# Reading a minibinder's interface with DivIVA, mutation by mutation

The target is DivIVA protein from Mycolicibacterium gilvum, possibly just one domain of it. The site combines a helical face with neighbouring loops, and the binder is a 91-residue helical miniprotein. All structures and outcomes here are model predictions, untested at the bench.

Target sequence: MSDGAVTAEYLRNFVFDKPSFGKRGYNEKAVADFVALCARRLDGRGHLTAADVRNVRFNKPPLGRRGYDDAQVDQLLTEIATAIDKLDA

Starting binder: SAAKAAAEAAAMAKFKKMSKKQLVKEMKKSIKQYKKLLKKLPPKKRKILEKEHSPEDMEDLLKKFEKSSGQVDRLKVIEEMLNLMEVAALQ

This is the structural model for those sequences.
């Protein structure tokens, strides 16, 4: 996989980390659902924009769950938004 | 085509400005119109579309959206309405 090459397949196989000790990250279902929308866009389907990706917000996970690591998710979203920008260029 | 892309962008912008209540109403209308379309199709084509774009799954999505305050569920509803517009245009 080359640097900066975010594809739908990459997203489908992406493994999210749990947050740092003592922290609660992002709601797992919300992140998974949104990343699926991103994958559809990268496959040339769907209508999600780079602005949508940059503006998305996720709630904390339900009580008793730690969620996905927020820093990791934020970095992935930045890479996705860049990839969508390239599609639109 | 540029005209189709502009129409889809305009529809997206319109849906993004709607309140939750308005989006629910529009999604209900879209599902109803889609069900009417399905009844007009030959049985073989109808079965194919129902498998790919299930009205039951759309109703489930709407029910989840009605109970949700999440931004992602809102985007899923908007995306589905845009998909239904494309499906209808192809018939």
């Amino acid at each position: 996989m080359s640097d900066g090459a975010v594809t739908a397949e990459y997203l489908r196989n992406f493994v999210f980390d749990k947050p740092s000790f003592g922290k609660r990250g992002y709601n797992e279902k919300a992140v998974a659902d949104f990343v699926a929308l991103c994958a559809r866009r990268l496959d040339g389907r769907g209508h999600l924009t780079a602005a949508d990706v940059r503006n998305v917000r996720f709630n904390k996970p339900p009580l008793g769950r730690r969620g996905y690591d927020d820093a990791q998710v934020d970095q992935l979203l930045t890479e996705i938004a860049t990839a969508i920008d390239k599609l639109d260029a | 085509s540029a005209a189709k892309a502009a129409a889809e962008a305009a529809a997206m912008a319109k849906f993004k400005k709607m309140s939750k209540k308005q989006l629910v109403k529009e999604m209900k209308k879209s599902i109803k119109q889609y069900k009417k379309l399905l009844k007009k199709l030959p049985p073989k084509k109808r079965k194919i579309l129902e498998k790919e774009h299930s009205p039951e799954d759309m109703e489930d999505l709407l029910k989840k959206f009605e109970k949700s305050s999440g931004q992602v569920d809102r985007l899923k509803v908007i995306e589905e309405m845009l998909n239904l517009m494309e499906v209808a245009a192809l018939q």

The target's helical face includes A30, D33, F34, L37 and R40, while its loops supply H47 and the V56–F58 stretch. The binder meets them mainly through helix 5, with some contact from helix 1.

## 1. M12L and E79V

M12L with E79V is a probable large impairment of binding. Originally, binder M12 rests against target H47, while binder E79 touches L37 and G46 and hydrogen-bonds to H47 and its backbone. The variant has no reliable placement on the target. Valine cannot make those side-chain hydrogen bonds, though M12L may share the blame.

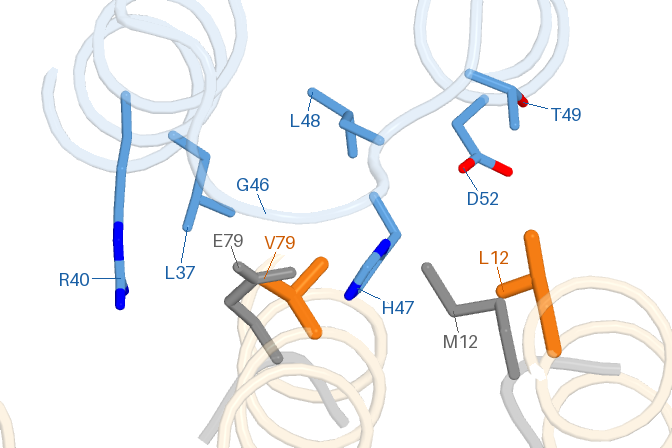
E79V and M12L near target L37, G46 and H47, with old side chains gray, new ones orange and target residues blue. Only one of the repeated predictions is pictured each time, with dashes for its possible hydrogen bonds; the description keeps to bonds found in a majority of the models.

## 2. N83Y

The N83Y variant is predicted to underperform the best design so far, still the starting binder. Binder N83 grazes target R40 and H47, whereas tyrosine only grazes R40. Binder E79 also trades a hydrogen bond to H47 for one to the target's L48 backbone, so the ring may disturb its neighbour while adding little itself.

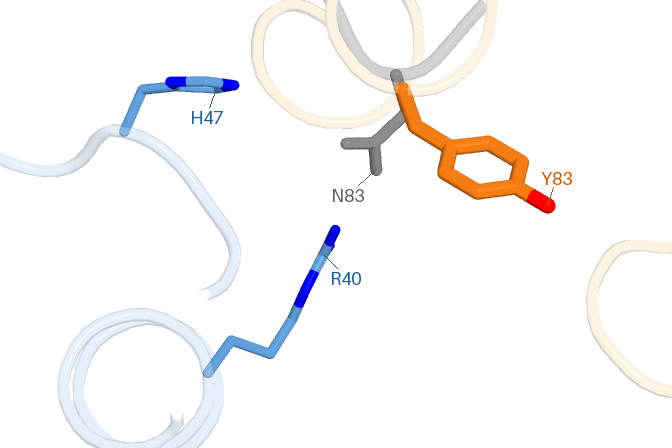
N83Y beside target R40 and H47.

## 3. V72L and L82Q

For V72L with L82Q, the call is greatly weakened predicted binding. Binder V72 nestles among target A30, D33, F34 and F58, and binder L82 leans on H47. The variant's binding geometry is uncertain. Leucine could crowd the first spot, and glutamine puts a polar group in the second, but the effects cannot be separated.

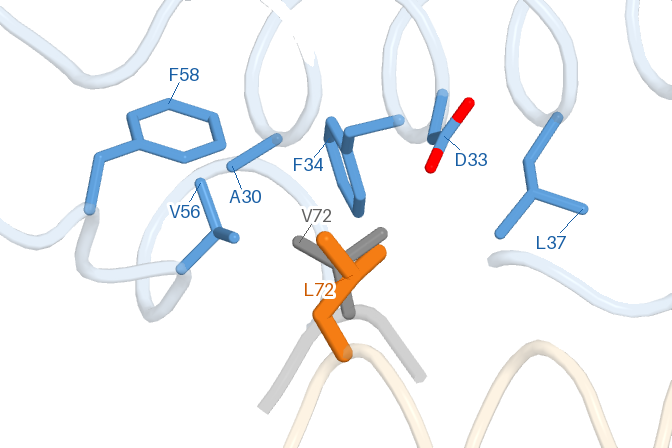
V72L among target A30, D33, F34 and F58.

## 4. Q71R and K76R

Q71R with K76R probably impairs binding severely. Binder Q71 touches target V56 and hydrogen-bonds to the R57 backbone. Arginine bonds to the N55 backbone instead and brings positive charge close to R57. Binder R76 keeps the salt bridge to target D33, while binder E79 loses a hydrogen bond to H47. Repulsion at 71 is my suspect, although it is not isolated.

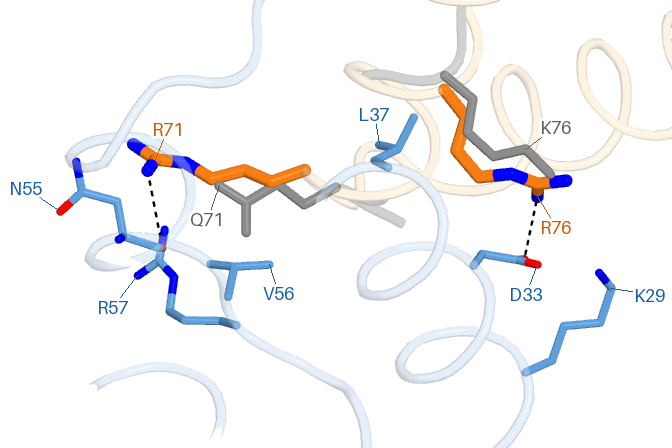
K76R and Q71R near target D33, L37, N55 and R57.

## 5. K16Y and V72A

The K16Y/V72A variant is expected to fall far below the best design so far. Tyrosine cannot replace binder K16's salt bridge to target D52, and alanine offers less surface than valine to F34 and F58. Either loss could contribute, and the variant cannot be positioned with confidence.

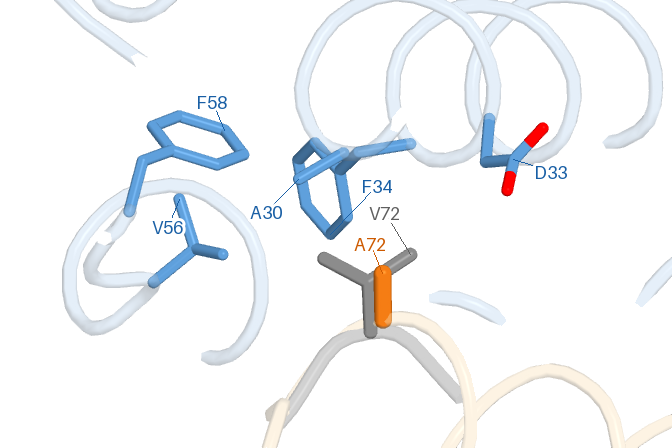
V72A near target F34 and F58, with the variant laid onto the earlier design's pose.

## 6. E52D

For E52D, predicted binding is essentially unchanged. This is the binder's residue 52, in helix 3, not the target's D52. Neither acid makes a lasting contact with the target, which fits the indifference.

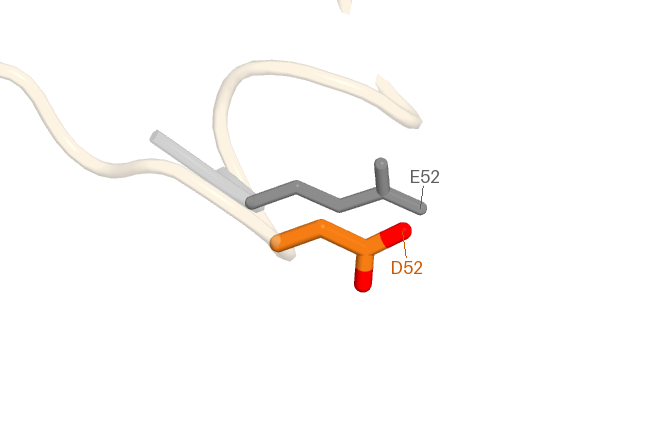
E52D, with no target residue close enough to draw.

## 7. K14A and K76M

K14A with K76M is a probable wash. Binder position 14 is off the interface before and after. Methionine at 76 keeps lysine's contact with target D33 and L37, giving up both the D33 salt bridge and the like-charge encounter with K29. Binder K64 now pairs with D33, which may compensate. Neither mutation is kept.

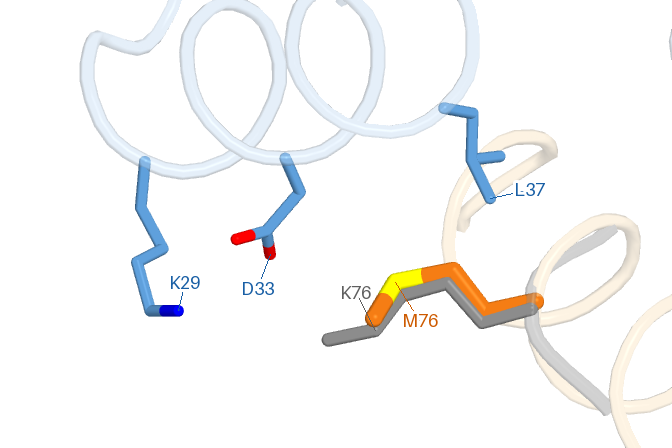
K76M near target K29, D33 and L37.

## 8. K16L and E79R

The K16L/E79R variant is predicted to bind far less well than the best design so far, and no dependable complex emerges. Leucine removes the charge that pairs with target D52. Arginine replaces the binder's acid at the H47 loop with a long cation near target R40, a plausible but unproven mismatch.

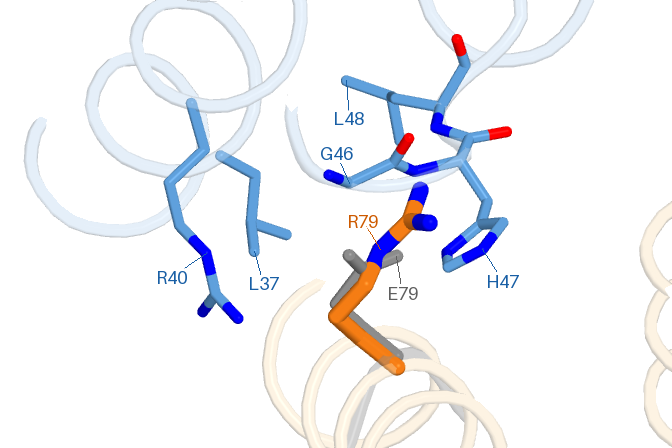
E79R near target R40 and H47, with the variant laid onto the earlier design's pose.

## 9. N83W and E86H

For N83W with E86H, predicted binding is sharply weakened. Binder N83's light contact with target R40 and H47 disappears, as does binder E86's hydrogen bond to H47. Neither new ring engages the target steadily. Binder E79 gains a bond to the L48 backbone but leaves L37, echoing some of the rearrangement seen with tyrosine at 83.

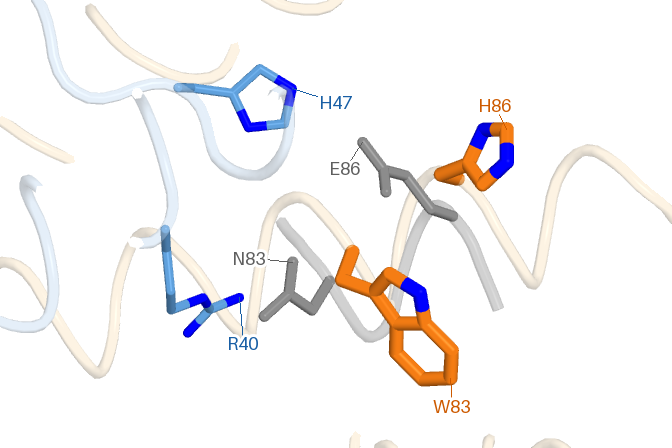
N83W and E86H near target R40 and H47.

## 10. L75G and L82I

L75G with L82I is a probable major impairment, with no trustworthy docked arrangement. Glycine removes the binder side chain lying against target F34 and tends to destabilize helices. Isoleucine changes the shape presented to target H47. The glycine looks more disruptive, but that is an inference.

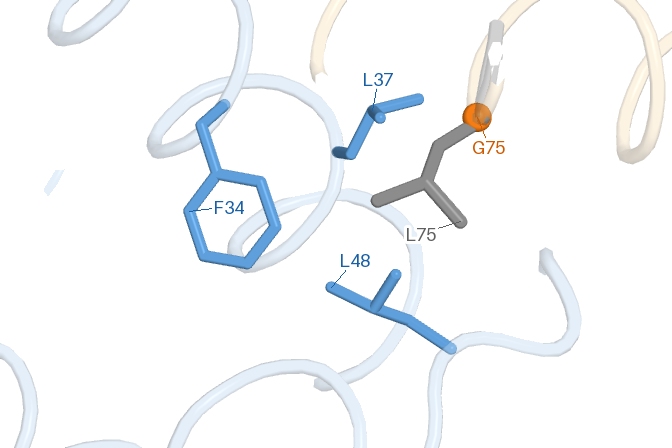
L75G near target F34, L37 and L48, with the variant laid onto the earlier design's pose.

## 11. E79D

The E79D variant is predicted to outperform the best design so far and takes its place. Like glutamate, binder D79 touches target L37 and G46 and hydrogen-bonds to the H47 backbone. It gives up the other H47 contacts and gains a salt bridge to R40. Elsewhere, binder E8 leaves H47, and binder K76 moves away from target K29 and lies less closely against D33. The shorter acid may simply fit better between R40 and the loop.

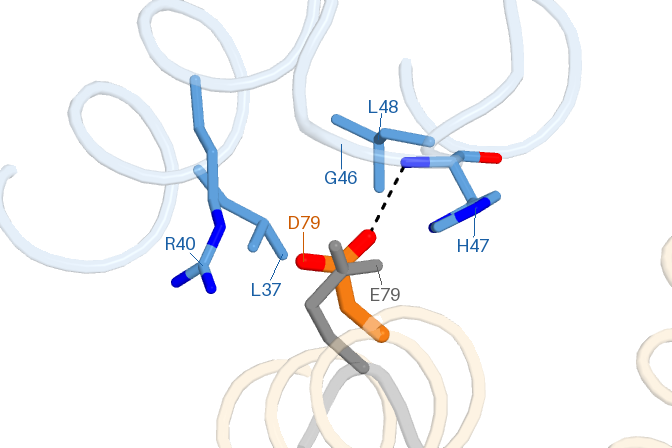
E79D among target L37, R40, G46 and H47.

## 12. V72P

For V72P, predicted binding is weakened relative to the best design so far, now the E79D binder. Proline keeps target F34 and F58 but exchanges D33 for V56. Binder L75 gains contact with target L48 and D52, while binder K76 loses its D33 salt bridge. This suggests helix 5 shifts into a less favourable seat.

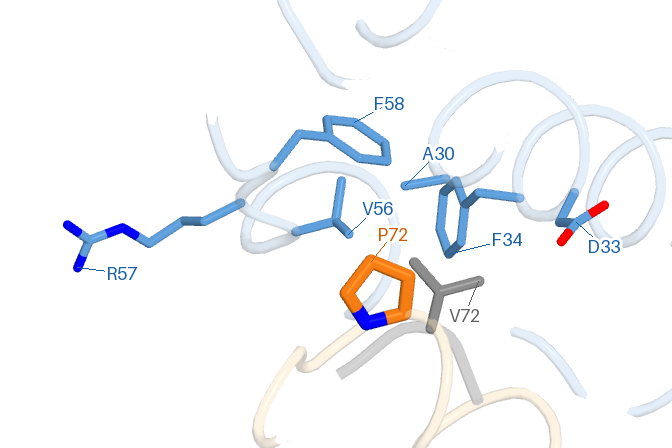
V72P among target D33, F34, V56 and F58.

## 13. G70S

G70S probably makes no difference to binding. It sits in the binder loop before helix 5, where neither glycine nor serine holds a contact with the target. Glycine stays.

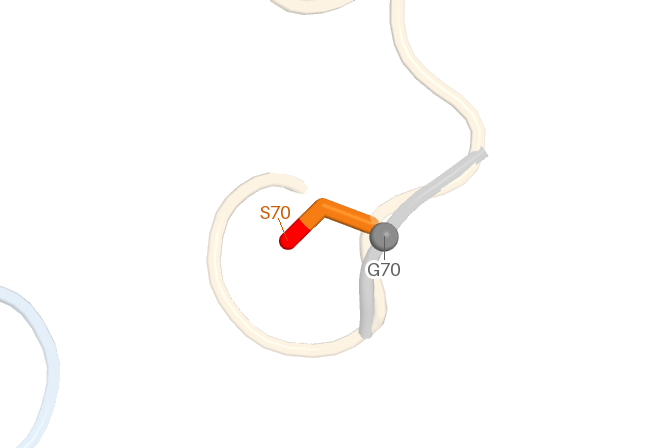
G70S, with no target residue near enough to show.

## 14. Q71R and E80K

The Q71R/E80K variant is expected to trail the best design so far by a wide margin, and its position on the target is unresolved. Binder Q71 contacts target V56 and the R57 backbone, and binder E80 forms a salt bridge with R40 in the E79D design. Each mutation puts positive charge near a target arginine, so both could repel.

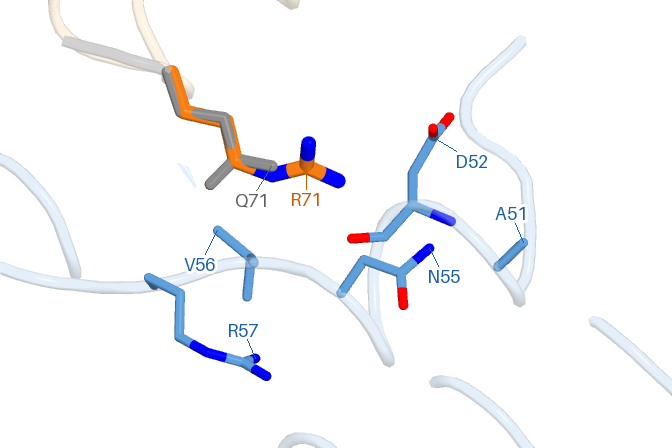
Q71R near target N55, V56 and R57, with the variant laid onto the earlier design's pose.

## 15. K16D and K64D

For K16D with K64D, predicted binding is about the same, and neither is kept. The binder loses K16's salt bridge to target D52 but also K64's unfavourable proximity to K29. Neither aspartate engages the target, while binder V72 regains A30 and K76 moves back toward D33 and K29. The effects may cancel, yet K16 appears dispensable here, which points toward the partner mutations in trials 5 and 8.

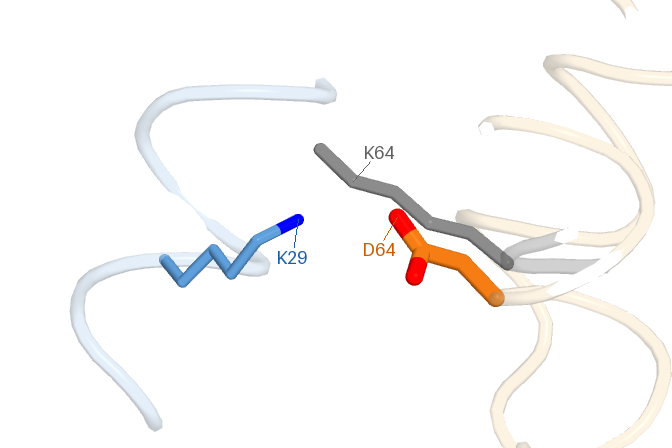
K64D near target K29.

## 16. L75S and D79L

L75S with D79L is a probable severe impairment, and no convincing bound orientation is found. Serine shrinks the binder's hydrophobic cover for target F34. Leucine can make neither D79's salt bridge to R40 nor its side-chain bond to the H47 backbone. Both look costly, though their shares are unknown.

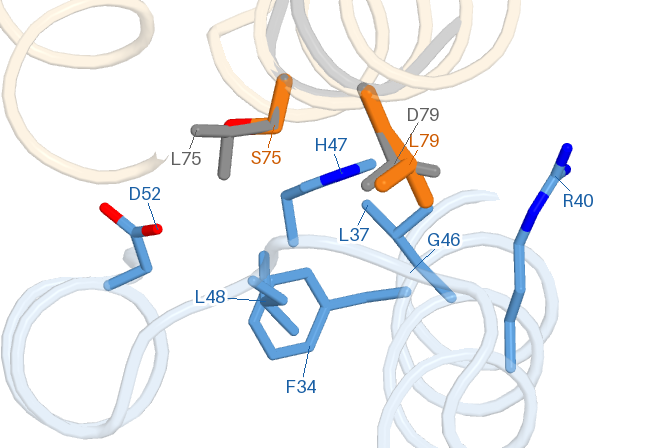
D79L and L75S near target F34, R40 and H47, with the variant laid onto the earlier design's pose.

## 17. E52D

The E52D variant, now built on E79D, is predicted to match the best design so far. This binder position again stays clear of the target with either side chain, and glutamate is retained.

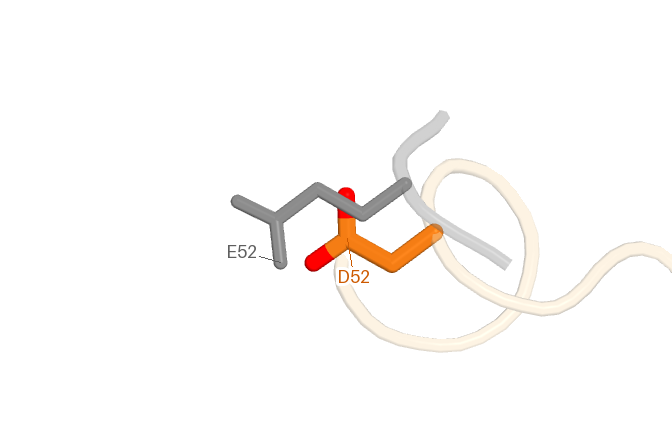
E52D, with no target residue within drawing range.

## 18. K64R and Q71D

For K64R with Q71D, predicted binding is improved relative to the best design so far, and both are kept. Binder D71 gives up target V56, retains the hydrogen bond to the R57 backbone, and now lies against R57 in a salt bridge. Binder R64 remains near the like-charged K29. Binder V72 gains A30 and L75 gains target D52, while D79 loses its R40 bridge. The new charge pair is the likeliest explanation, but Q71D is never tried alone.

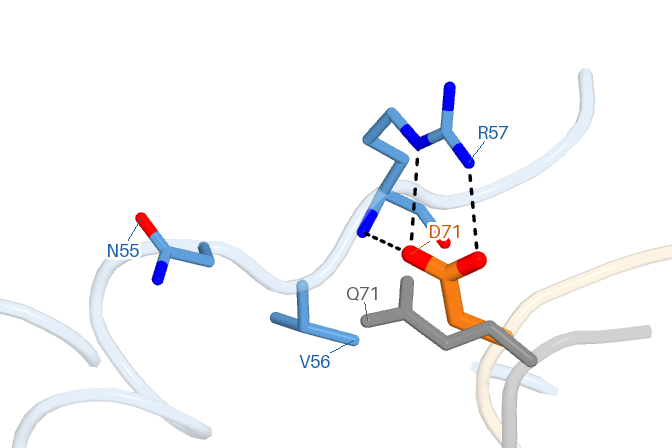
Q71D beside target N55, V56 and R57.

## What this target wants from a binder

The best design overall carries K64R, Q71D and E79D, and is predicted to bind better than the start.

Final binder: SAAKAAAEAAAMAKFKKMSKKQLVKEMKKSIKQYKKLLKKLPPKKRKILEKEHSPEDMEDLLKRFEKSSGDVDRLKVIDEMLNLMEVAALQ

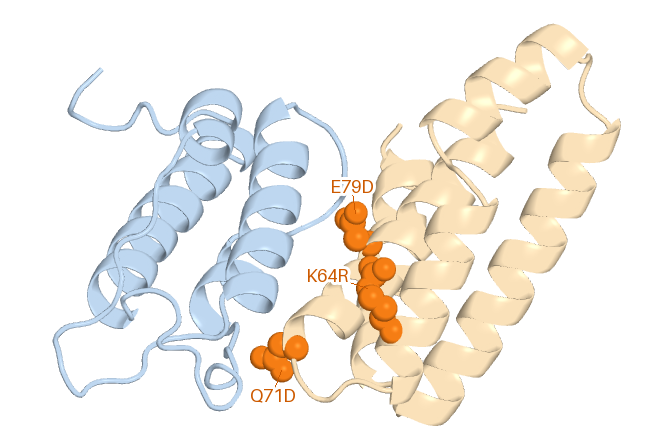
The final complex, with the target pale blue, the binder pale orange and side chains that differ from the start as orange spheres.

The predictions favor a hydrophobic centre on helix 5 flanked by short acids. Binder V72 sits among target A30, F34 and F58, and L75 also covers F34. Proline at 72 fares worse, as do pairs that resize 72 or shrink 75.

On one flank, aspartate at binder 71 complements target R57. On the other, aspartate at 79 touches L37 and bonds to the H47 backbone. It is the only substitution with a predicted gain on its own, although its R40 bridge is absent from the final model. Around target H47, the final binder places hydrophobic M12 and L82 and a hydrogen bond from the small, polar N83.

Binder K16 and K76 pair with target D52 and D33, but seem replaceable in some combinations, and changes away from the interface do little. The predictions argue against positive charge facing target R57 or R40, nonpolar residues at binder 79 and bulky aromatics at 83, with the caution that most of this evidence comes from paired mutations.